Antibody Fv variants against the NikR nickel-binding domain

The target was a bacterial protein containing the C-terminal nickel-binding domain of the transcription factor NikR. The site covered a largely helical surface and the strands and loops beside it.

Target sequence: MEERAVGVIAIIIRDRSETANLVNETLAPFADMIIGRMGLPYHERNLNLITLMVDATTDRIGALTGKIGMIEGVTVKSTLAKL

Starting Fv: VH: EVQLVESGGGLVQPGGSLRLSCAASGFTLSEYLMNWVRQAPGKGLEWVGEIIPSEDKDTTHYAESVKGRFTISRDDSKNSLYLQMNSLKTEDTAVYYCARARGQYSDDYFYFLGLDPWGQGTTVTVSS VL: DIVMTQTPLSLSVTPGQPASISCKSSQSELNENFSRYLNWVLQKPGQSPQRLIYEASKRFSGVPDRFSGSGSGTDFTLKISRVEAEDVGVYYCMQWGLFLTFGQGTKLEIK

Structure prediction before any mutation:
Amino acid sequence: MEERAVGVIAIIIRDRSETANLVNETLAPFADMIIGRMGLPYHERNLNLITLMVDATTDRIGALTGKIGMIEGVTVKSTLAKL
Amino acid sequence: EVQLVESGGGLVQPGGSLRLSCAASGFTLSEYLMNWVRQAPGKGLEWVGEIIPSEDKDTTHYAESVKGRFTISRDDSKNSLYLQMNSLKTEDTAVYYCARARGQYSDDYFYFLGLDPWGQGTTVTVSS
Amino acid sequence: DIVMTQTPLSLSVTPGQPASISCKSSQSELNENFSRYLNWVLQKPGQSPQRLIYEASKRFSGVPDRFSGSGSGTDFTLKISRVEAEDVGVYYCMQWGLFLTFGQGTKLEIK
């Protein structure tokens, strides 16, 4: 039985053109688990902010956050409710 | 019981093709990232590729050594993963494993919990 | 490409003595998440690989406490405090992120 979770993933990107593009490319394969998304270029602090609302197995959420988190200049954290 | 069983290995000539199968039981294959990993005789483990399942179109990634020659696919109705190998070379000789990627959430972070399960492997020999 | 470099590649140990295996990632030390995705696995002779350590230092269930992992940034170590005959096999570090990468393996033998 697969463990599922619903929740929010926060992604904070140091403002570098390559990093934001790579984050978006890394997110694309997981689009079917993303039920909501908000992005904000926050130039005052040289950051890009992304918030994702997700519904998936904890293993798929882990894969997404793992791939994103391995990108230099990216911080990723989540708050999830297990179902 | 969670299990993976590979099949389809055999002897093939250079330039030939072979299709490996990986049957999953005890879990729904489409809910996980799946990997192929190989091990040449007397050598270490080498990642071959991954599949990220999607409702629309699966995303696949490959090691540079097999890119353009190998294709990973899946069939949900059979709960099975496939590796299509074309233009085979002698250096593709190896035991091929399928394996399921695992993750865990704890303290607002996800942790990689390795590959579990692994299949028993299926042997591919590419020889004249 | 990220390269995981293990040293030594081969290790021969008297039973009861300690063993230590090093794993270095070529990726930048700027990524604090490396340890969360750093695993150690053991492949015993004739078997599929089995999990030992996750998050660089945490043992999977059923792994004896003589196995310990440490490290951060790009430098990681697996230690066996007292090697036993059942510990024979090839040890791999592996890291998952954009793609899965294995070290070359360290063969542990009993002398």

Every structure here was a computed estimate, as was every gain, loss or tie; nothing was measured. Numbering ran sequentially along each chain and followed no antibody scheme. Binder residues were labelled heavy or light. Each mutant was built on and compared with the baseline, the best design up to that point.

Heavy Y32->W gave a predicted loss. The CDR-H1 tyrosine had rested against target E2 and D59, and with tryptophan the complex could not be modelled reliably. The larger ring may not have fitted there.

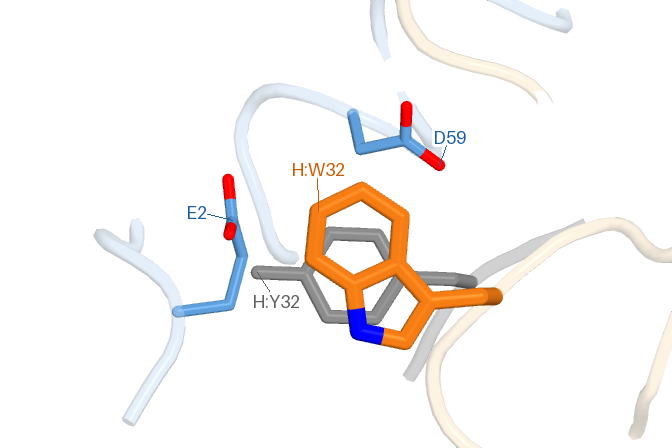
Heavy Y32->W near target E2 and D59, with the old side chain gray, the new one orange and target residues blue. Throughout, dashed lines are the polar contacts of just the one model drawn; the text counts only contacts that most of the models share.

Heavy E55->Y/light L30->H left predicted binding about level, and the baseline was kept. In CDR-H2, tyrosine preserved the packing and backbone hydrogen bond with target D32 while removing a close pairing of negative charges, to no evident benefit. Neither residue at light 30 made a lasting contact.

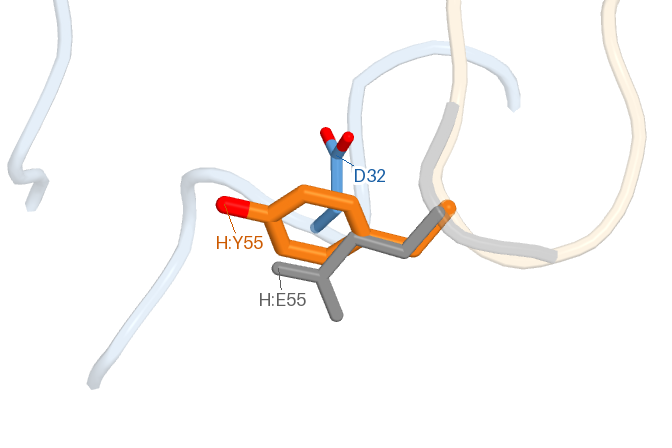
Heavy E55->Y beside target D32.

With light Y37->N/light G97->L, the modelled interface deteriorated. The CDR-L1 tyrosine had hydrogen-bonded to the backbone of target T65 and covered G66 and M70, which the shorter asparagine scarcely reached. Leucine in CDR-L3 met target M70, but light Q95 lost its packing there, as did light L98 on target K67.

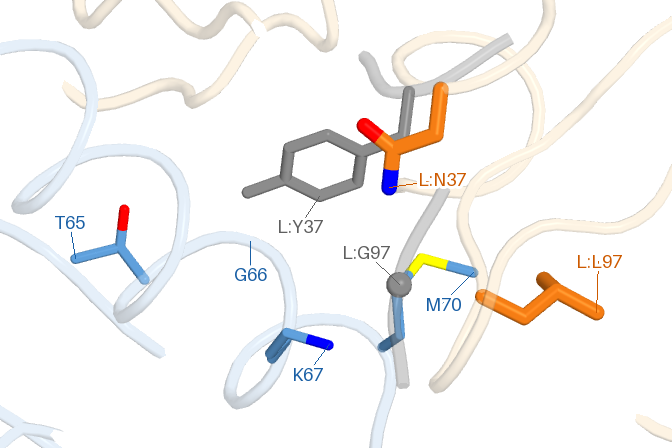
Light Y37->N/light G97->L with target T65, G66, K67 and M70.

Light L30->Y made no appreciable difference to the score and was not retained. Like leucine, tyrosine at this CDR-L1 position formed no persistent contact with the target.

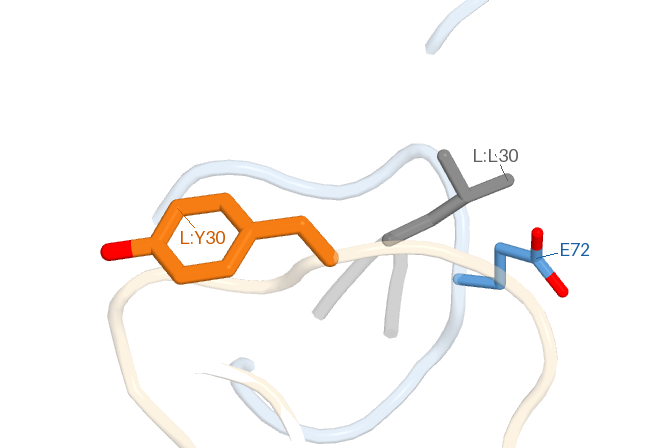
Light L30->Y shown with target E72.

Light L30->K/light W96->L roughly tied with the baseline, which stayed in place. Lysine found no steady partner. In CDR-L3, leucine lay against target G66 where tryptophan had lain against A63. Packing was lost between heavy E55 and target D32, and between light L98 and target K67.

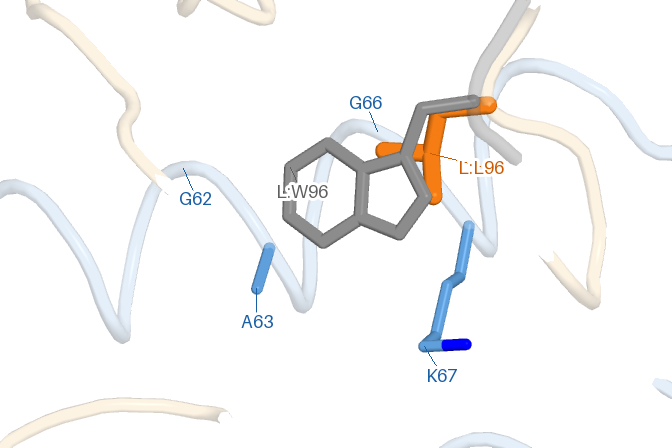
Light W96->L with target G62, A63, G66 and K67.

Heavy L33->Y/light N33->M/light F34->Y produced a large predicted loss. Heavy L33 had contacted target F30 and A63, light N33 had hydrogen-bonded to the target G69 backbone, and light F34 had leaned on target M70. The mutant had no dependable placement. Crowding by the new tyrosines was plausible, but no single substitution could be blamed.

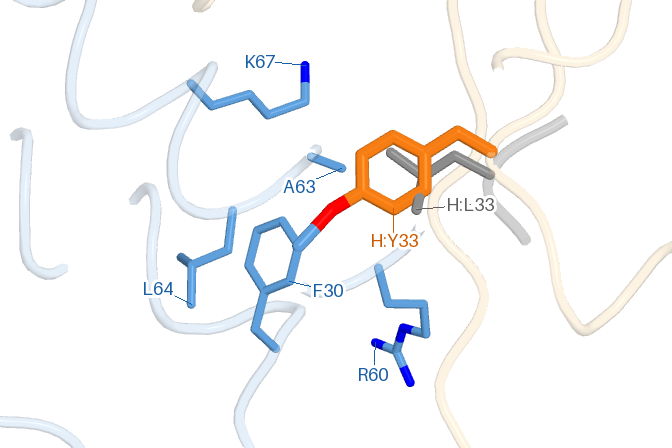
Heavy L33->Y among target F30, R60, A63, L64 and K67.

Heavy D108->Y/light W96->F was predicted to boost binding and became the baseline. Heavy 108, in CDR-H3, kept its main-chain hydrogen bond with target S78, a bond that needs no particular side chain. The ring at light 96 shifted from target A63 to G66 and K67. Phenylalanine may have suited that helix better, though the two substitutions were not tested apart.

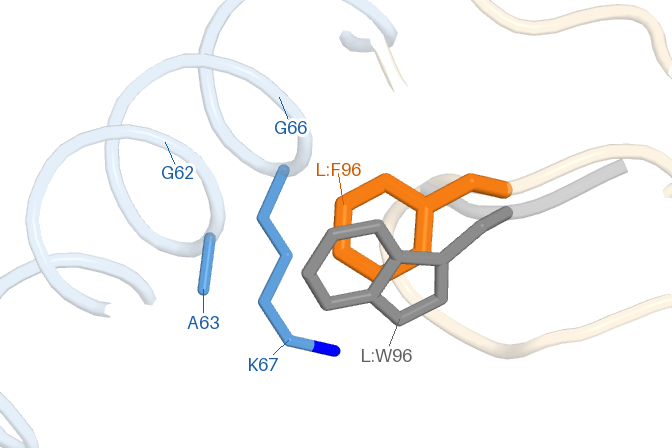
Light W96->F with target G62, A63, G66 and K67.

Heavy I52->T/light L98->Y was far inferior by the score. Heavy I52 had sat against target P29 and F30, while light L98 had touched target L22, K67 and I71 and made a backbone hydrogen bond to K67. No trustworthy complex emerged. A small polar residue at one hydrophobic patch, or a bulky ring at the other, could have spoiled the fit.

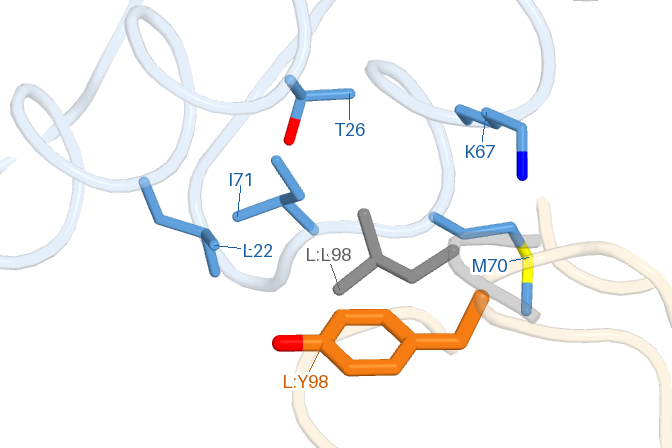
Light L98->Y, overlaid on the earlier design's pose, with target L22, T26, K67, M70 and I71.

Light F34->A was essentially neutral in the prediction and was not adopted. Alanine gave up most of the contact with target M70, while heavy F110 gained packing on target I61 and L80. The CDR-L1 ring appeared dispensable.

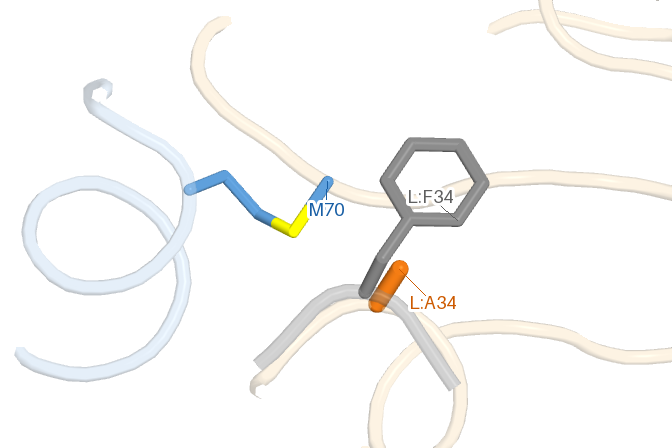
Light F34->A beside target M70.

Heavy R102->Y/light F34->M/light F99->E was predicted to diminish binding. The CDR-H3 arginine had formed a salt bridge with target D59, whereas tyrosine only grazed target M1 and D59. Methionine maintained packing on target M70, and light 99 lost its faint contact with target K67. The missing salt bridge was a likely cost, despite a new hydrogen bond from heavy Y32 to target D59, but it was not isolated.

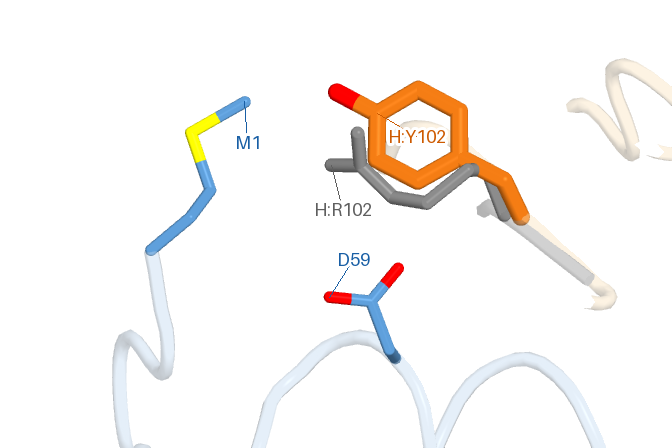
Heavy R102->Y with target M1 and D59.

For heavy S54->K/light F34->W/light Y37->Q, the result was a predicted loss. Lysine added packing on target P29 and tryptophan stayed on target M70. Glutamine also reached M70 but no longer covered target G66. As with asparagine earlier, this suggested that a flat ring at light 37 suited the helix surface left exposed by glycine, although both mutants carried other changes.

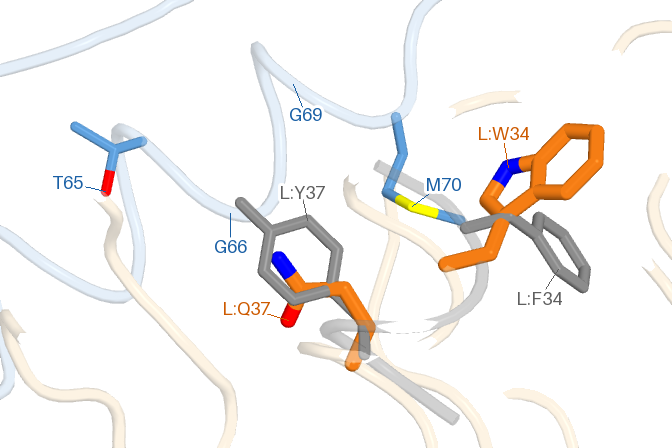
Light Y37->Q/light F34->W with target T65, G66, G69 and M70.

Heavy L33->V/light N31->H was inferior by the score. The shorter valine held on to target F30 but lost A63. Histidine replaced glancing contacts with a hydrogen bond to the target G69 backbone and packing on M70. The lost reach at heavy 33 may have outweighed these additions.

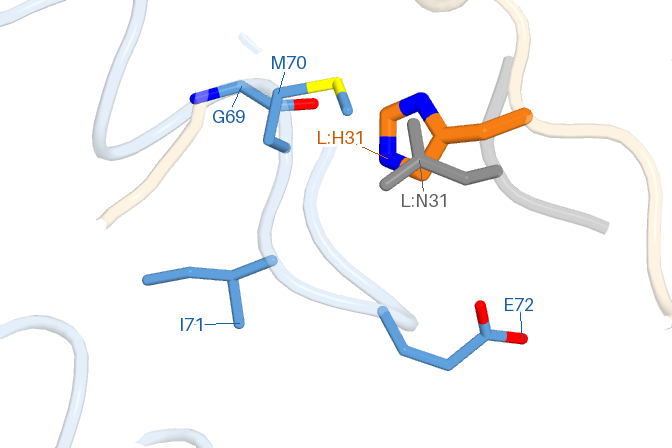
Light N31->H with target G69, M70, I71 and E72.

After heavy I52->L/heavy Y109->I, the modelled interface deteriorated sharply. Heavy I52 had contacted target P29 and F30, and heavy Y109 had lain along target K77; the mutant could not be positioned with confidence. Both mutants that altered heavy 52 had fared badly, hinting that isoleucine's shape mattered, but each included a second substitution.

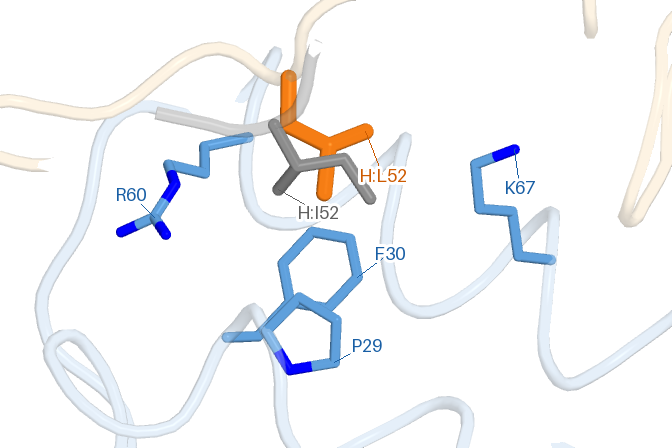
Heavy I52->L with target P29, F30, R60 and K67.

Heavy Q104->G/light N33->M/light F34->A gave a large predicted gain and was carried forward. Methionine traded a hydrogen bond to the target G69 backbone for packing on T65 and G69, and alanine still contacted target M70. Glycine brushed target T58, replacing a glutamine with no steady partner.

The heavy contacts also rearranged. Heavy Y32 gained a hydrogen bond to target E2 and heavy Y105 reached target K82, while heavy E31 left target T57 and neared the like-charged E2. Heavy T28 and E55 lost backbone hydrogen bonds. Since light F34->A alone had been neutral, the nonpolar methionine or a more flexible CDR-H3 seemed the likelier contributors.

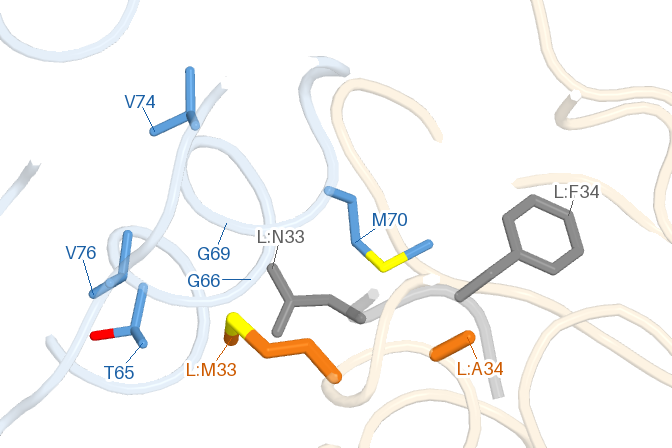
Light N33->M/light F34->A with target T65, G66, G69, M70, V74 and V76.

Light Q27->L scored about even with the baseline and was set aside. The CDR-L1 glutamine's hydrogen bond to the target M70 backbone gave way to marginal contact with M70 and E72. Light Y37 gained a hydrogen bond to target T65, heavy E55 eased away from the charge of target D32, and heavy Y105 lost target K82. These shifts may have cancelled out.

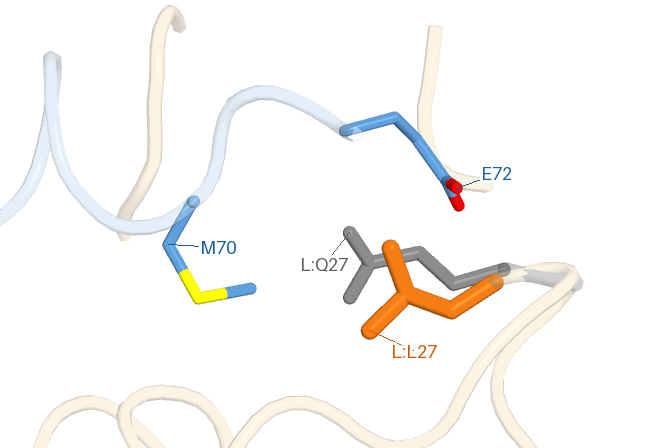
Light Q27->L with target M70 and E72.

Heavy F110->Y was predicted to diminish binding greatly. This CDR-H3 phenylalanine had nestled among target T58, I61, G62, T65 and L80. Tyrosine lost T58 and T65, and light E29 lost both its salt bridge with target R14 and its hydrogen bond to the target G73 backbone. The added hydroxyl was probably hard to accommodate in a snug, largely nonpolar pocket.

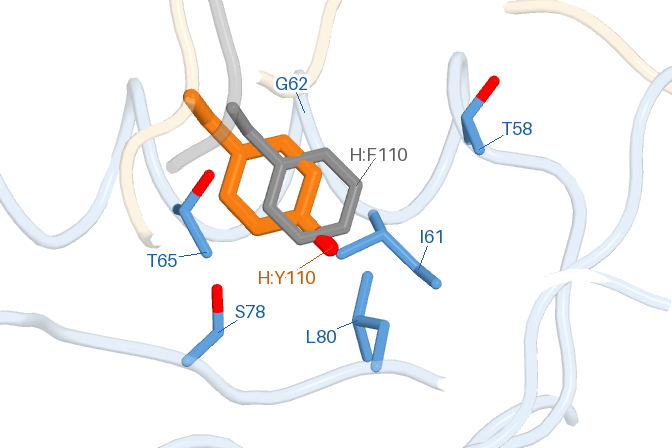
Heavy F110->Y among target T58, I61, G62, T65, S78 and L80.

Light G97->Y brought a large predicted loss. Glycine had lain just within reach of target G66, K67 and M70, and tyrosine pressed against M70. Gains elsewhere included a salt bridge from heavy E31 to target R4, while heavy Y32 lost its bond to target E2 and heavy Y105 its packing on target K82. The contacts did not explain so steep a drop. Given the earlier leucine mutant, CDR-L3 may have needed glycine's small size or backbone freedom.

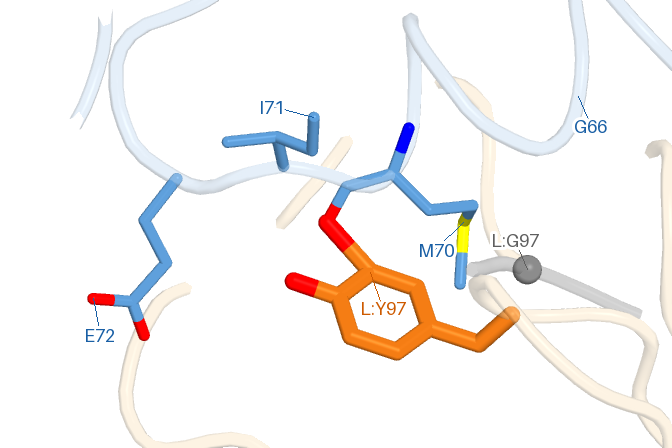
Light G97->Y with target G66, M70, I71 and E72.

Heavy G103->F was superior by the score and became the baseline. The backbone hydrogen bond to target D59 survived, and the new ring spread over target D59, G62 and A63. The small glycine and alanine on that helix probably left room for it. Heavy E55 regained its backbone bond to target D32, although heavy L33 lost its packing on target F30 and A63, and light Y37 its packing on target G62.

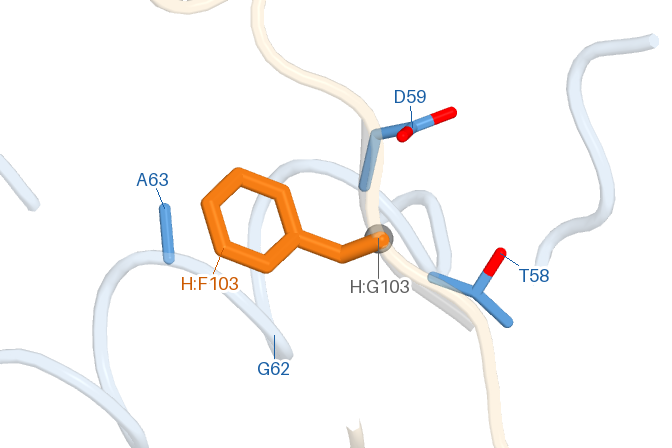
Heavy G103->F with target T58, D59, G62 and A63.

The best design overall combined heavy G103->F/Q104->G/D108->Y with light N33->M/F34->A/W96->F. It was far superior to the start by the score, and its interface was modelled with confidence.

Final Fv: VH: EVQLVESGGGLVQPGGSLRLSCAASGFTLSEYLMNWVRQAPGKGLEWVGEIIPSEDKDTTHYAESVKGRFTISRDDSKNSLYLQMNSLKTEDTAVYYCARARFGYSDYYFYFLGLDPWGQGTTVTVSS VL: DIVMTQTPLSLSVTPGQPASISCKSSQSELNEMASRYLNWVLQKPGQSPQRLIYEASKRFSGVPDRFSGSGSGTDFTLKISRVEAEDVGVYYCMQFGLFLTFGQGTKLEIK

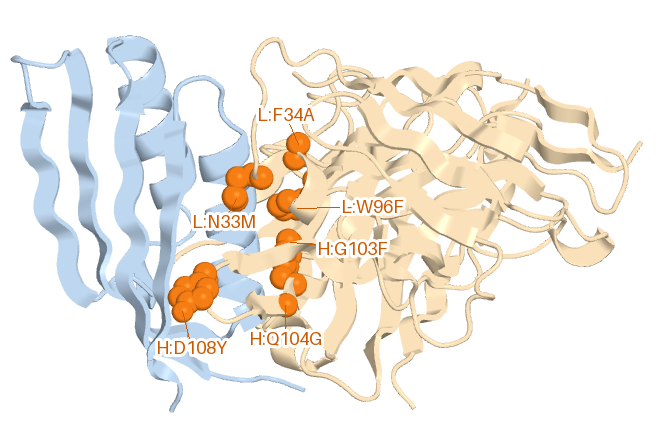
The whole final complex, with the target pale blue, the binder pale orange and side chains that differ from the start as orange spheres.

Taken together, the predictions favored a binder that covered the target helix from T58 to M70 with well-fitted nonpolar side chains. The clearest evidence was for phenylalanine at heavy 103, over target G62 and A63, and at heavy 110, beside target I61 and L80. Light F96, light M33, heavy G104 and heavy Y108 were favored only as parts of combined mutants. Other combined mutants argued for keeping a ring at light 37 over target G66, the positive heavy R102 against target D59, and aliphatic side chains at heavy I52 and light L98. Salt bridges from heavy E50 to target K67, light E29 to target R14 and light E32 to target K77 completed the final model, though those positions were never varied.

The predictions disfavored a hydroxyl on the heavy 110 ring, tryptophan at heavy 32 and bulk at light 97, and mutants that changed heavy L33 also lost ground. Light 27 and 30 tolerated the substitutions tried, and alanine sufficed at light 34.